The target was a helix-turn-helix transcriptional regulator from Klebsiella, possibly just one domain of it: MNIKPSGELGKKLKSIRVSEGISQSVLSDLTGISISTIKKYESGIIEPGGVTLRRFTTHQSFKKYTLWLMSDETSEAAGQVAPRLNFDEGDTNEH

The starting binder was a 124-residue nanobody (VHH): DVQLVESGGGLVHPGGSLRLSCAASGRTSYINYMGWFRQAPGKDREFVAAIRWKSGRTYYADSVQGRFTISRDNDKNSVYLQMNSLKPEDTAVYYCAAKVGLNYFRLSSNYLYWGRGTQVTVSS

The site combined target helix residues, including Glu20, Asp29 and Lys64, with loops around Gly21, His59 and the acidic stretch from Asn86 to Glu94. Initially, the binder's Arg27 and Tyr30 in CDR1 met Asp29, while CDR3 reached Glu20, Gln60 and Lys64. Numbering is sequential along each chain, with no antibody scheme applied.

All structures and outcomes here were computed from models of the interface, and none was measured. Each design was compared with its parent, the best design up to that point.

## Design 1: Tyr33 to Lys

Swapping the binder's Tyr33 to Lys in CDR1 was predicted to be neutral. The tyrosine had only grazed the target's Asp88, whereas lysine formed a salt bridge with it. Elsewhere, the binder's Asn110 lost its hydrogen bond to the target's Lys64, which may have offset the gain.

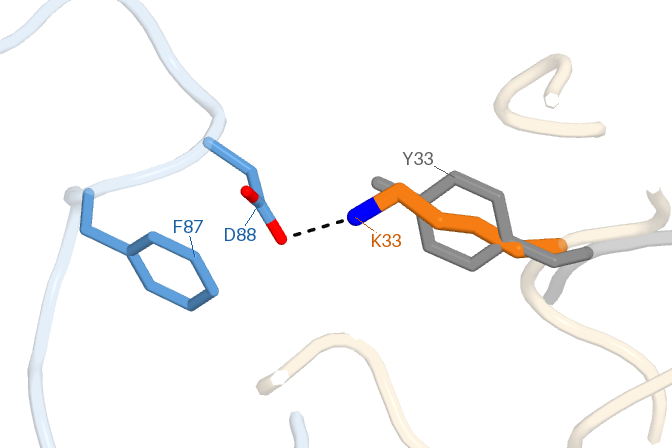
Tyr33 to Lys near the target's Phe87 and Asp88, with the old side chain gray, the new one orange and target residues blue. Here and below, any dashes link polar atoms that lie close in one sampled model; the text counts only contacts that most of the models share.

## Design 2: Tyr33 to Lys, Leu102 to Arg, Tyr104 to Thr

Combining Tyr33 to Lys with two CDR3 swaps, Leu102 to Arg and Tyr104 to Thr, was also neutral in the calculation. The pose shifted, and Lys33 paired with the target's Asp88 and Asp91. Arg102 added a backbone bond to Gly21, and Thr104 engaged Asn86 and Asp88. However, the binder's Lys99 lost its salt bridge to Glu20, and Val100 left the target's Leu30. The starting design remained the parent.

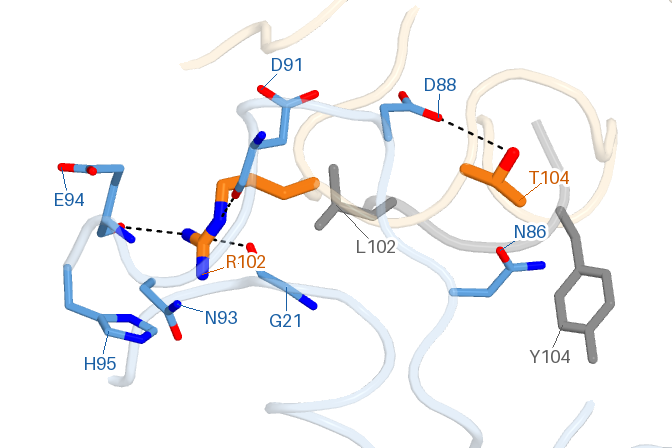
Leu102 to Arg and Tyr104 to Thr near the target's Gly21, Asn86, Asp88 and Asp91.

## Design 3: Trp53 to Ser

Changing Trp53 to Ser in CDR2 left predicted binding about the same. Neither residue made a consistent contact with the target, which probably explains why so large a size change went unnoticed.

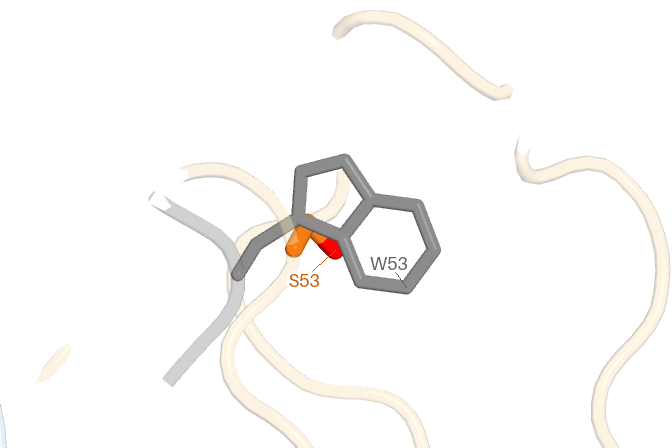
Trp53 to Ser, with no target residue near enough to be drawn.

## Design 4: Arg27 to Glu, Asn103 to Glu, Tyr104 to Val

With Arg27 to Glu, Asn103 to Glu and Tyr104 to Val, the nanobody was a much poorer predicted binder, and no reliable pose emerged. Arg27 had formed a salt bridge with the target's Asp29, and Asn103 had hydrogen-bonded to Ser19 and Glu20. Placing carboxylates beside two target acids plausibly caused repulsion, although valine also removed the aromatic ring that had lain against Lys64, Val81 and Arg84.

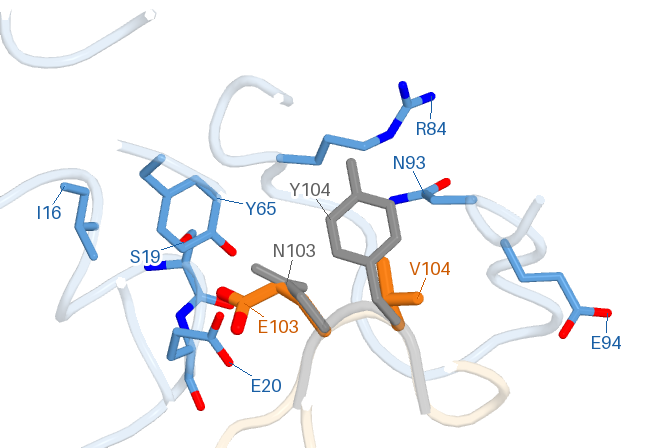
Asn103 to Glu and Tyr104 to Val, overlaid on the parent's pose near the target's Ser19, Glu20, Tyr65 and Arg84.

## Design 5: Tyr30 to Gln, Tyr59 to Gln, Tyr104 to Ser

The calculation disfavored the combination of Tyr30 to Gln, Tyr59 to Gln and Tyr104 to Ser, and could not place it with confidence. Tyr30 had rested against the target's Val26 and Asp29, and Tyr104 had its own packing patch, while Tyr59 in CDR2 only brushed Asp88 and Gly90. Losing that much aromatic surface may have hurt, but no single swap could be blamed.

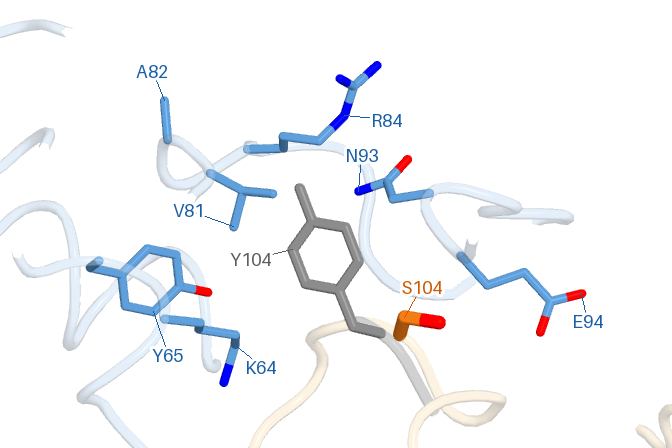
Tyr104 to Ser, overlaid on the parent's pose near the target's Lys64, Val81 and Arg84.

## Design 6: Leu102 to Tyr

Leu102 to Tyr was predicted to be neutral. Tyrosine kept the backbone bonds to the target's Glu20 and still lay against Glu20 and Gly21, though it lost Phe87. This suggested that position 102 worked largely through its main chain.

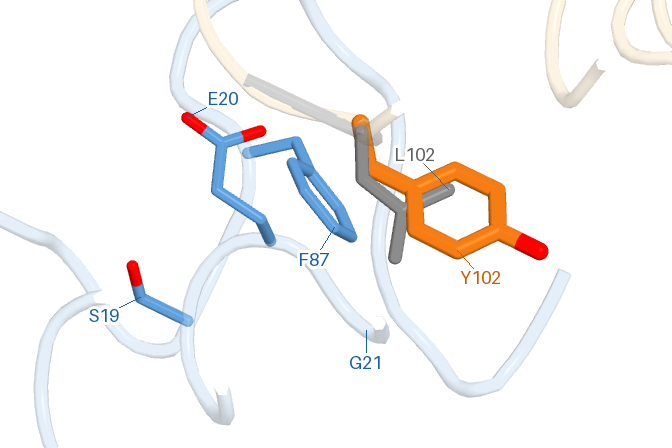
Leu102 to Tyr beside the target's Glu20, Gly21 and Phe87.

## Design 7: Tyr30 to Arg, Leu102 to Arg, Tyr104 to Thr

Together, Tyr30 to Arg, Leu102 to Arg and Tyr104 to Thr gave a better predicted binder, which became the parent. Arg30 replaced tyrosine's packing and hydrogen bond at the target's Asp29 with a salt bridge. In a shifted pose, Arg102 made backbone bonds to both Glu20 and Gly21. Thr104 left tyrosine's old patch, pairing its backbone with Asn86 and hydrogen-bonding to Asp88. The binder's Lys99 lost its bridge to Glu20 but also escaped the like charge of the target's Lys64.

Design 2 had shared both CDR3 swaps without a gain, hinting that Arg30 helped. However, the two designs also differed at position 33, so its effect was not isolated.

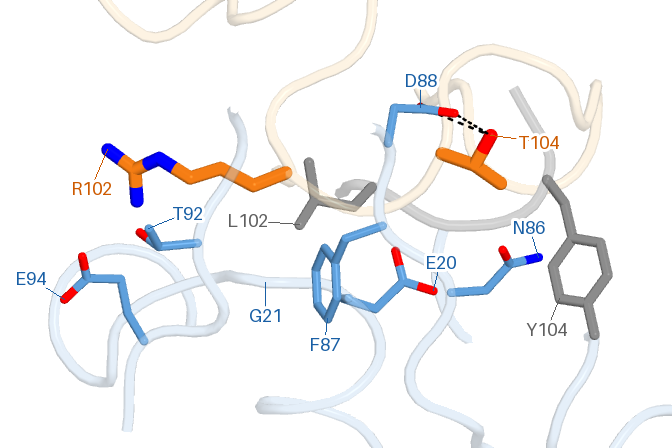
Leu102 to Arg and Tyr104 to Thr near the target's Glu20, Gly21, Asn86 and Asp88.

## Design 8: Gly101 to Lys

Gly101 to Lys in CDR3 was predicted to be strongly deleterious, leaving no dependable pose. The glycine had sat in light contact with the target's Glu20, Gly21 and Ile22. Even with an acid nearby, there may have been no room for lysine, or the loop may have needed glycine's backbone freedom.

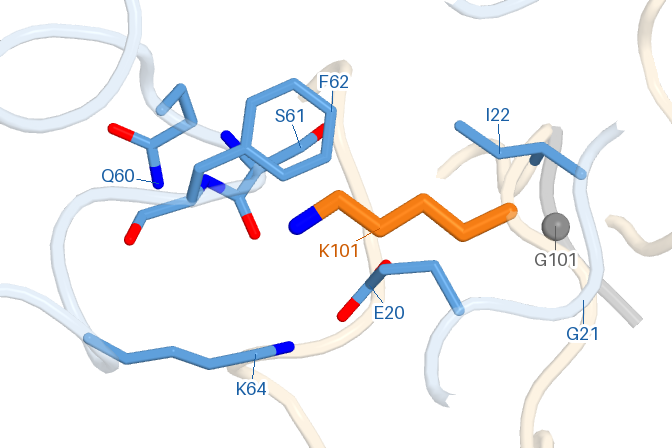
Gly101 to Lys, overlaid on the parent's pose near the target's Glu20, Gly21, Ile22 and Lys64.

## Design 9: Leu112 to Ile

Leu112 to Ile, late in CDR3, made a poorer predicted binder. Leucine had packed against the target's Gln60, and isoleucine met His59 instead. Branching closer to the backbone may have altered the fit, but the contacts did not clearly explain the loss.

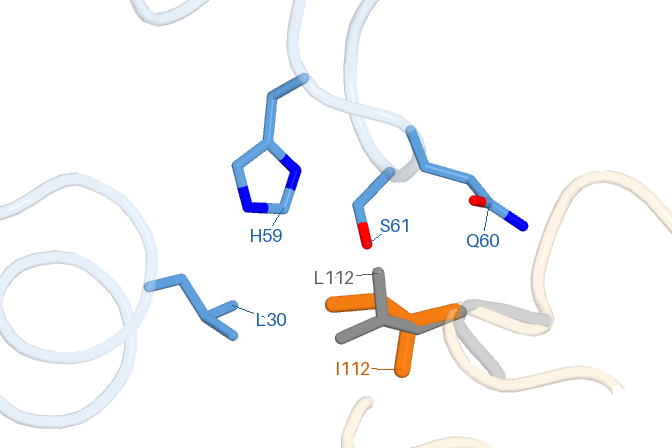
Leu112 to Ile beside the target's His59 and Gln60.

## Design 10: Asn32 to Phe, Thr104 to Ser, Phe105 to Val

Asn32 to Phe in CDR1, with Thr104 to Ser and Phe105 to Val in CDR3, was disfavored by the calculation. The pose moved, and Ser104 kept none of threonine's bonds to the target's Asn86 and Asp88. Val105 lost phenylalanine's packing and backbone bond to Asp88, while Phe32 found no stable partner. CDR3's release of the acidic loop was the likeliest cause.

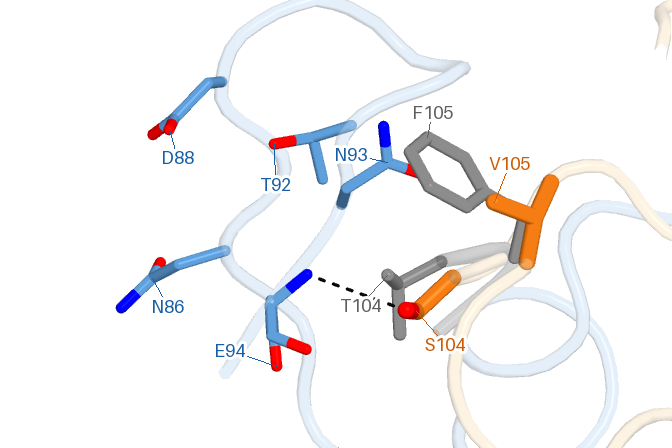
Thr104 to Ser and Phe105 to Val near the target's Asn86, Asp88 and Thr92.

## Design 11: Arg52 to Tyr, Asn103 to Val, Ser109 to Asn

The set of Arg52 to Tyr, Asn103 to Val and Ser109 to Asn was strongly disfavored, and its placement was uncertain. Arg52 in CDR2 had formed a salt bridge with the target's Asp91, Asn103 had hydrogen-bonded to Glu20, and Ser109's backbone had bonded to Lys64. Tyrosine lacks the charge and valine the polar side chain for the first two roles, but the swaps' separate effects remained unknown.

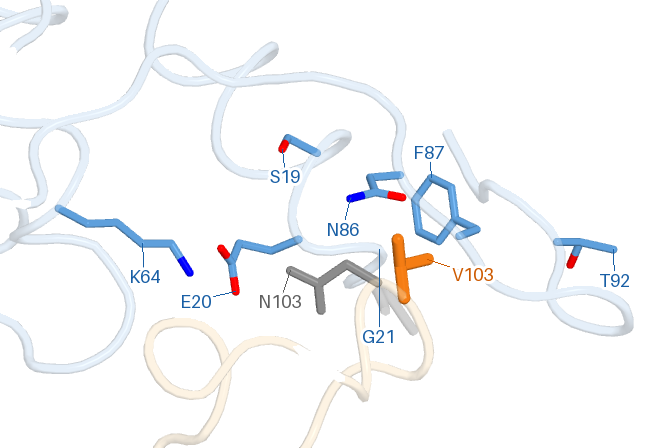
Asn103 to Val, overlaid on the parent's pose near the target's Ser19, Glu20 and Phe87.

## Design 12: Arg30 to Ser, Thr104 to Ser, Phe105 to Val

Arg30 to Ser, alongside Thr104 to Ser and Phe105 to Val, was predicted to be deleterious. The pose shifted, and the target's Asp29 lost its salt bridges to both Arg30 and Arg27. As in design 10, positions 104 and 105 let go of Asn86 and Asp88, casting suspicion on the shared pair of swaps without separating them.

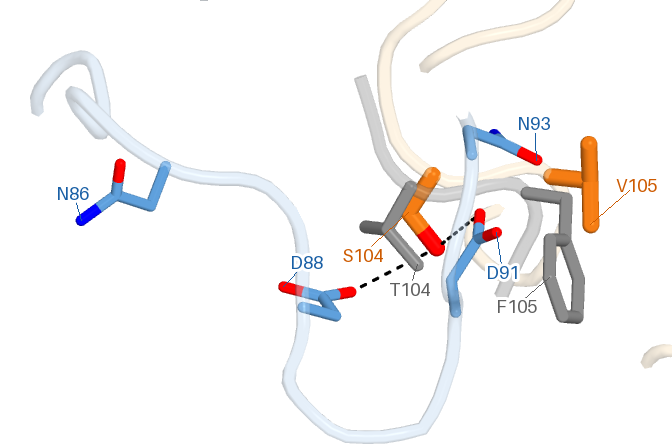
Thr104 to Ser and Phe105 to Val near the target's Asn86, Asp88 and Asp91.

## Design 13: Phe105 to Ala

Phe105 to Ala was predicted to be beneficial and was carried forward. Alanine gave up the ring's packing on the target's Asp88 but kept the backbone hydrogen bond. The binder's Tyr59 now packed against Asp88, and Arg57 against Gly90, so removing bulk may have let CDR2 settle onto the acidic loop. Losing the ring was therefore unlikely to explain designs 10 and 12 by itself.

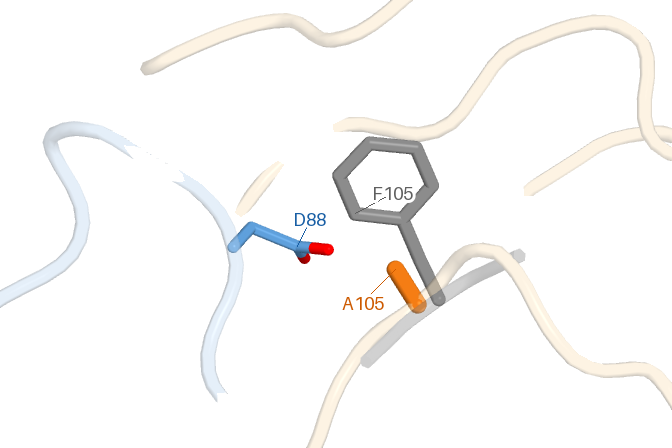
Phe105 to Ala beside the target's Asp88.

## Design 14: Tyr33 to Lys

On this parent, Tyr33 to Lys was favored by the calculation and was kept. A hydrogen bond to the target's Asp91 became a salt bridge, and the binder's Tyr59 gained its own hydrogen bond to that acid. The same swap had been neutral in design 1, where lysine met Asp88, so its value apparently depended on the pose and neighboring residues.

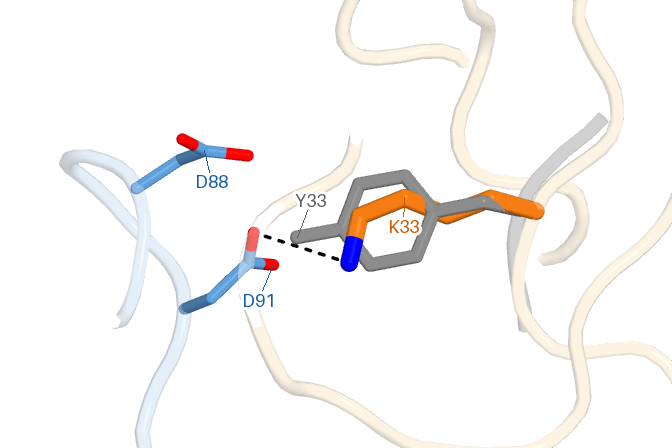
Tyr33 to Lys near the target's Asp88 and Asp91.

## Design 15: Thr104 to Tyr

Reverting Thr104 to Tyr produced a much poorer predicted binder. The backbone bond to the target's Asn86 survived, but the packing there and the hydrogen bond to Asp88 did not. The binder's Arg106 also lost its salt bridge to Asp88, and Tyr59 its bond to Asp91, although Lys33 picked up Asp88. The ring that had packed in the starting pose seemed ill suited to this one.

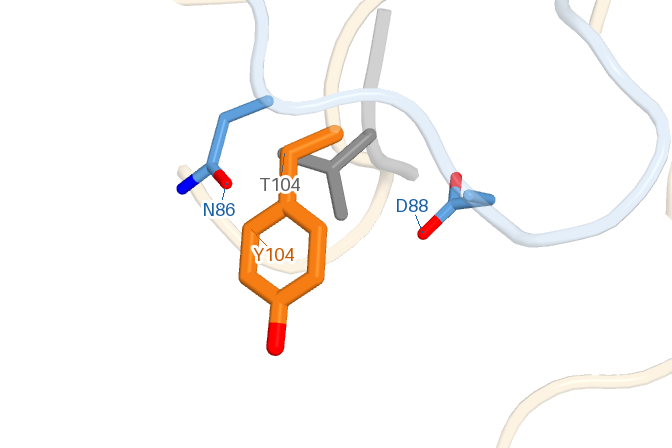
Thr104 to Tyr beside the target's Asn86 and Asp88.

## Design 16: Arg52 to Lys

Arg52 to Lys was predicted to be neutral, so the parent stayed. Lysine kept the salt bridge to the target's Asp91 but lost the hydrogen bond to Gly90's backbone, while the binder's Arg57 and Tyr59 gained contacts with Glu89. Positive charge appeared to matter more here than which residue supplied it.

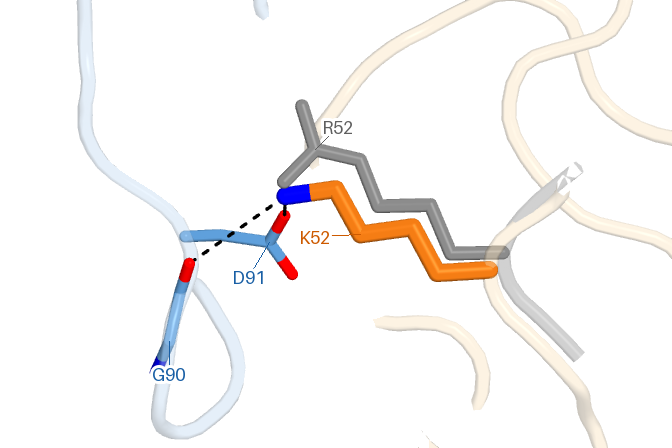
Arg52 to Lys beside the target's Gly90 and Asp91.

## Design 17: Ala105 to Tyr

The calculation strongly disfavored Ala105 to Tyr. Tyrosine kept the backbone bond and added packing on the target's Asp88, and Lys33 gained a bridge to that acid. Yet the binder lost Arg106's salt bridge to Asp88, Tyr59's bond to Asp91 and Arg102's packing on Phe87. As with phenylalanine, a ring here probably crowded its neighbors.

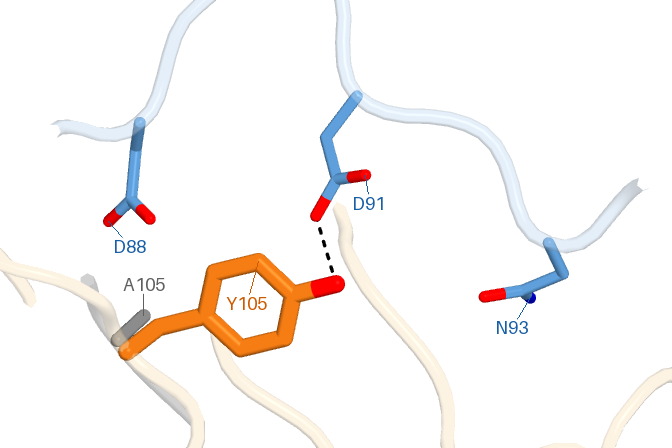
Ala105 to Tyr near the target's Asp88 and Asp91.

## The best design

Design 14 was the best overall, a far better predicted binder than the start, with a confidently modelled interface. It carried Tyr30 to Arg, Tyr33 to Lys, Leu102 to Arg, Tyr104 to Thr and Phe105 to Ala.

Its sequence was: DVQLVESGGGLVHPGGSLRLSCAASGRTSRINKMGWFRQAPGKDREFVAAIRWKSGRTYYADSVQGRFTISRDNDKNSVYLQMNSLKPEDTAVYYCAAKVGRNTARLSSNYLYWGRGTQVTVSS

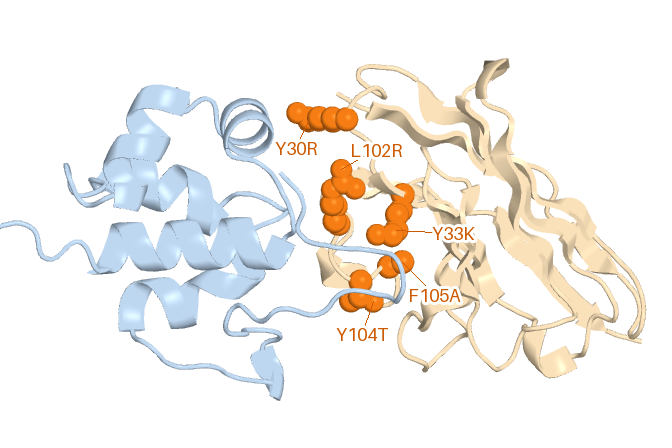
The whole final complex, with the target pale blue, the binder pale orange and the side chains that differ from the start as orange spheres.

## What this target wants

The predictions favored positive side chains facing the target's acids: Arg27 and Arg30 at Asp29, Lys33 and Arg or Lys at position 52 at Asp91, and Arg106 at Asp88. The binder's Tyr59 supported this network by contacting both Asp88 and Asp91.

They also favored a CDR3 able to lay its backbone against the target, with Arg102 and Asn103 along Glu20 and Gly21, Thr104 at Asn86 and Ala105 at Asp88. That called for glycine at 101, a neutral hydrogen-bonding side chain at 103, threonine at 104 and a small residue at 105. Ser109 and Asn110 held the target's Lys64, and leucine was preferred to isoleucine at 112, beside His59 and Gln60.

The clearest things to avoid were lysine at 101 and, in the final pose, aromatic rings at 104 or 105. Acids facing Asp29 or Glu20, loss of the charge at 30 or 52, and Ser104 with Val105 were also disfavored, though only as parts of combined swaps.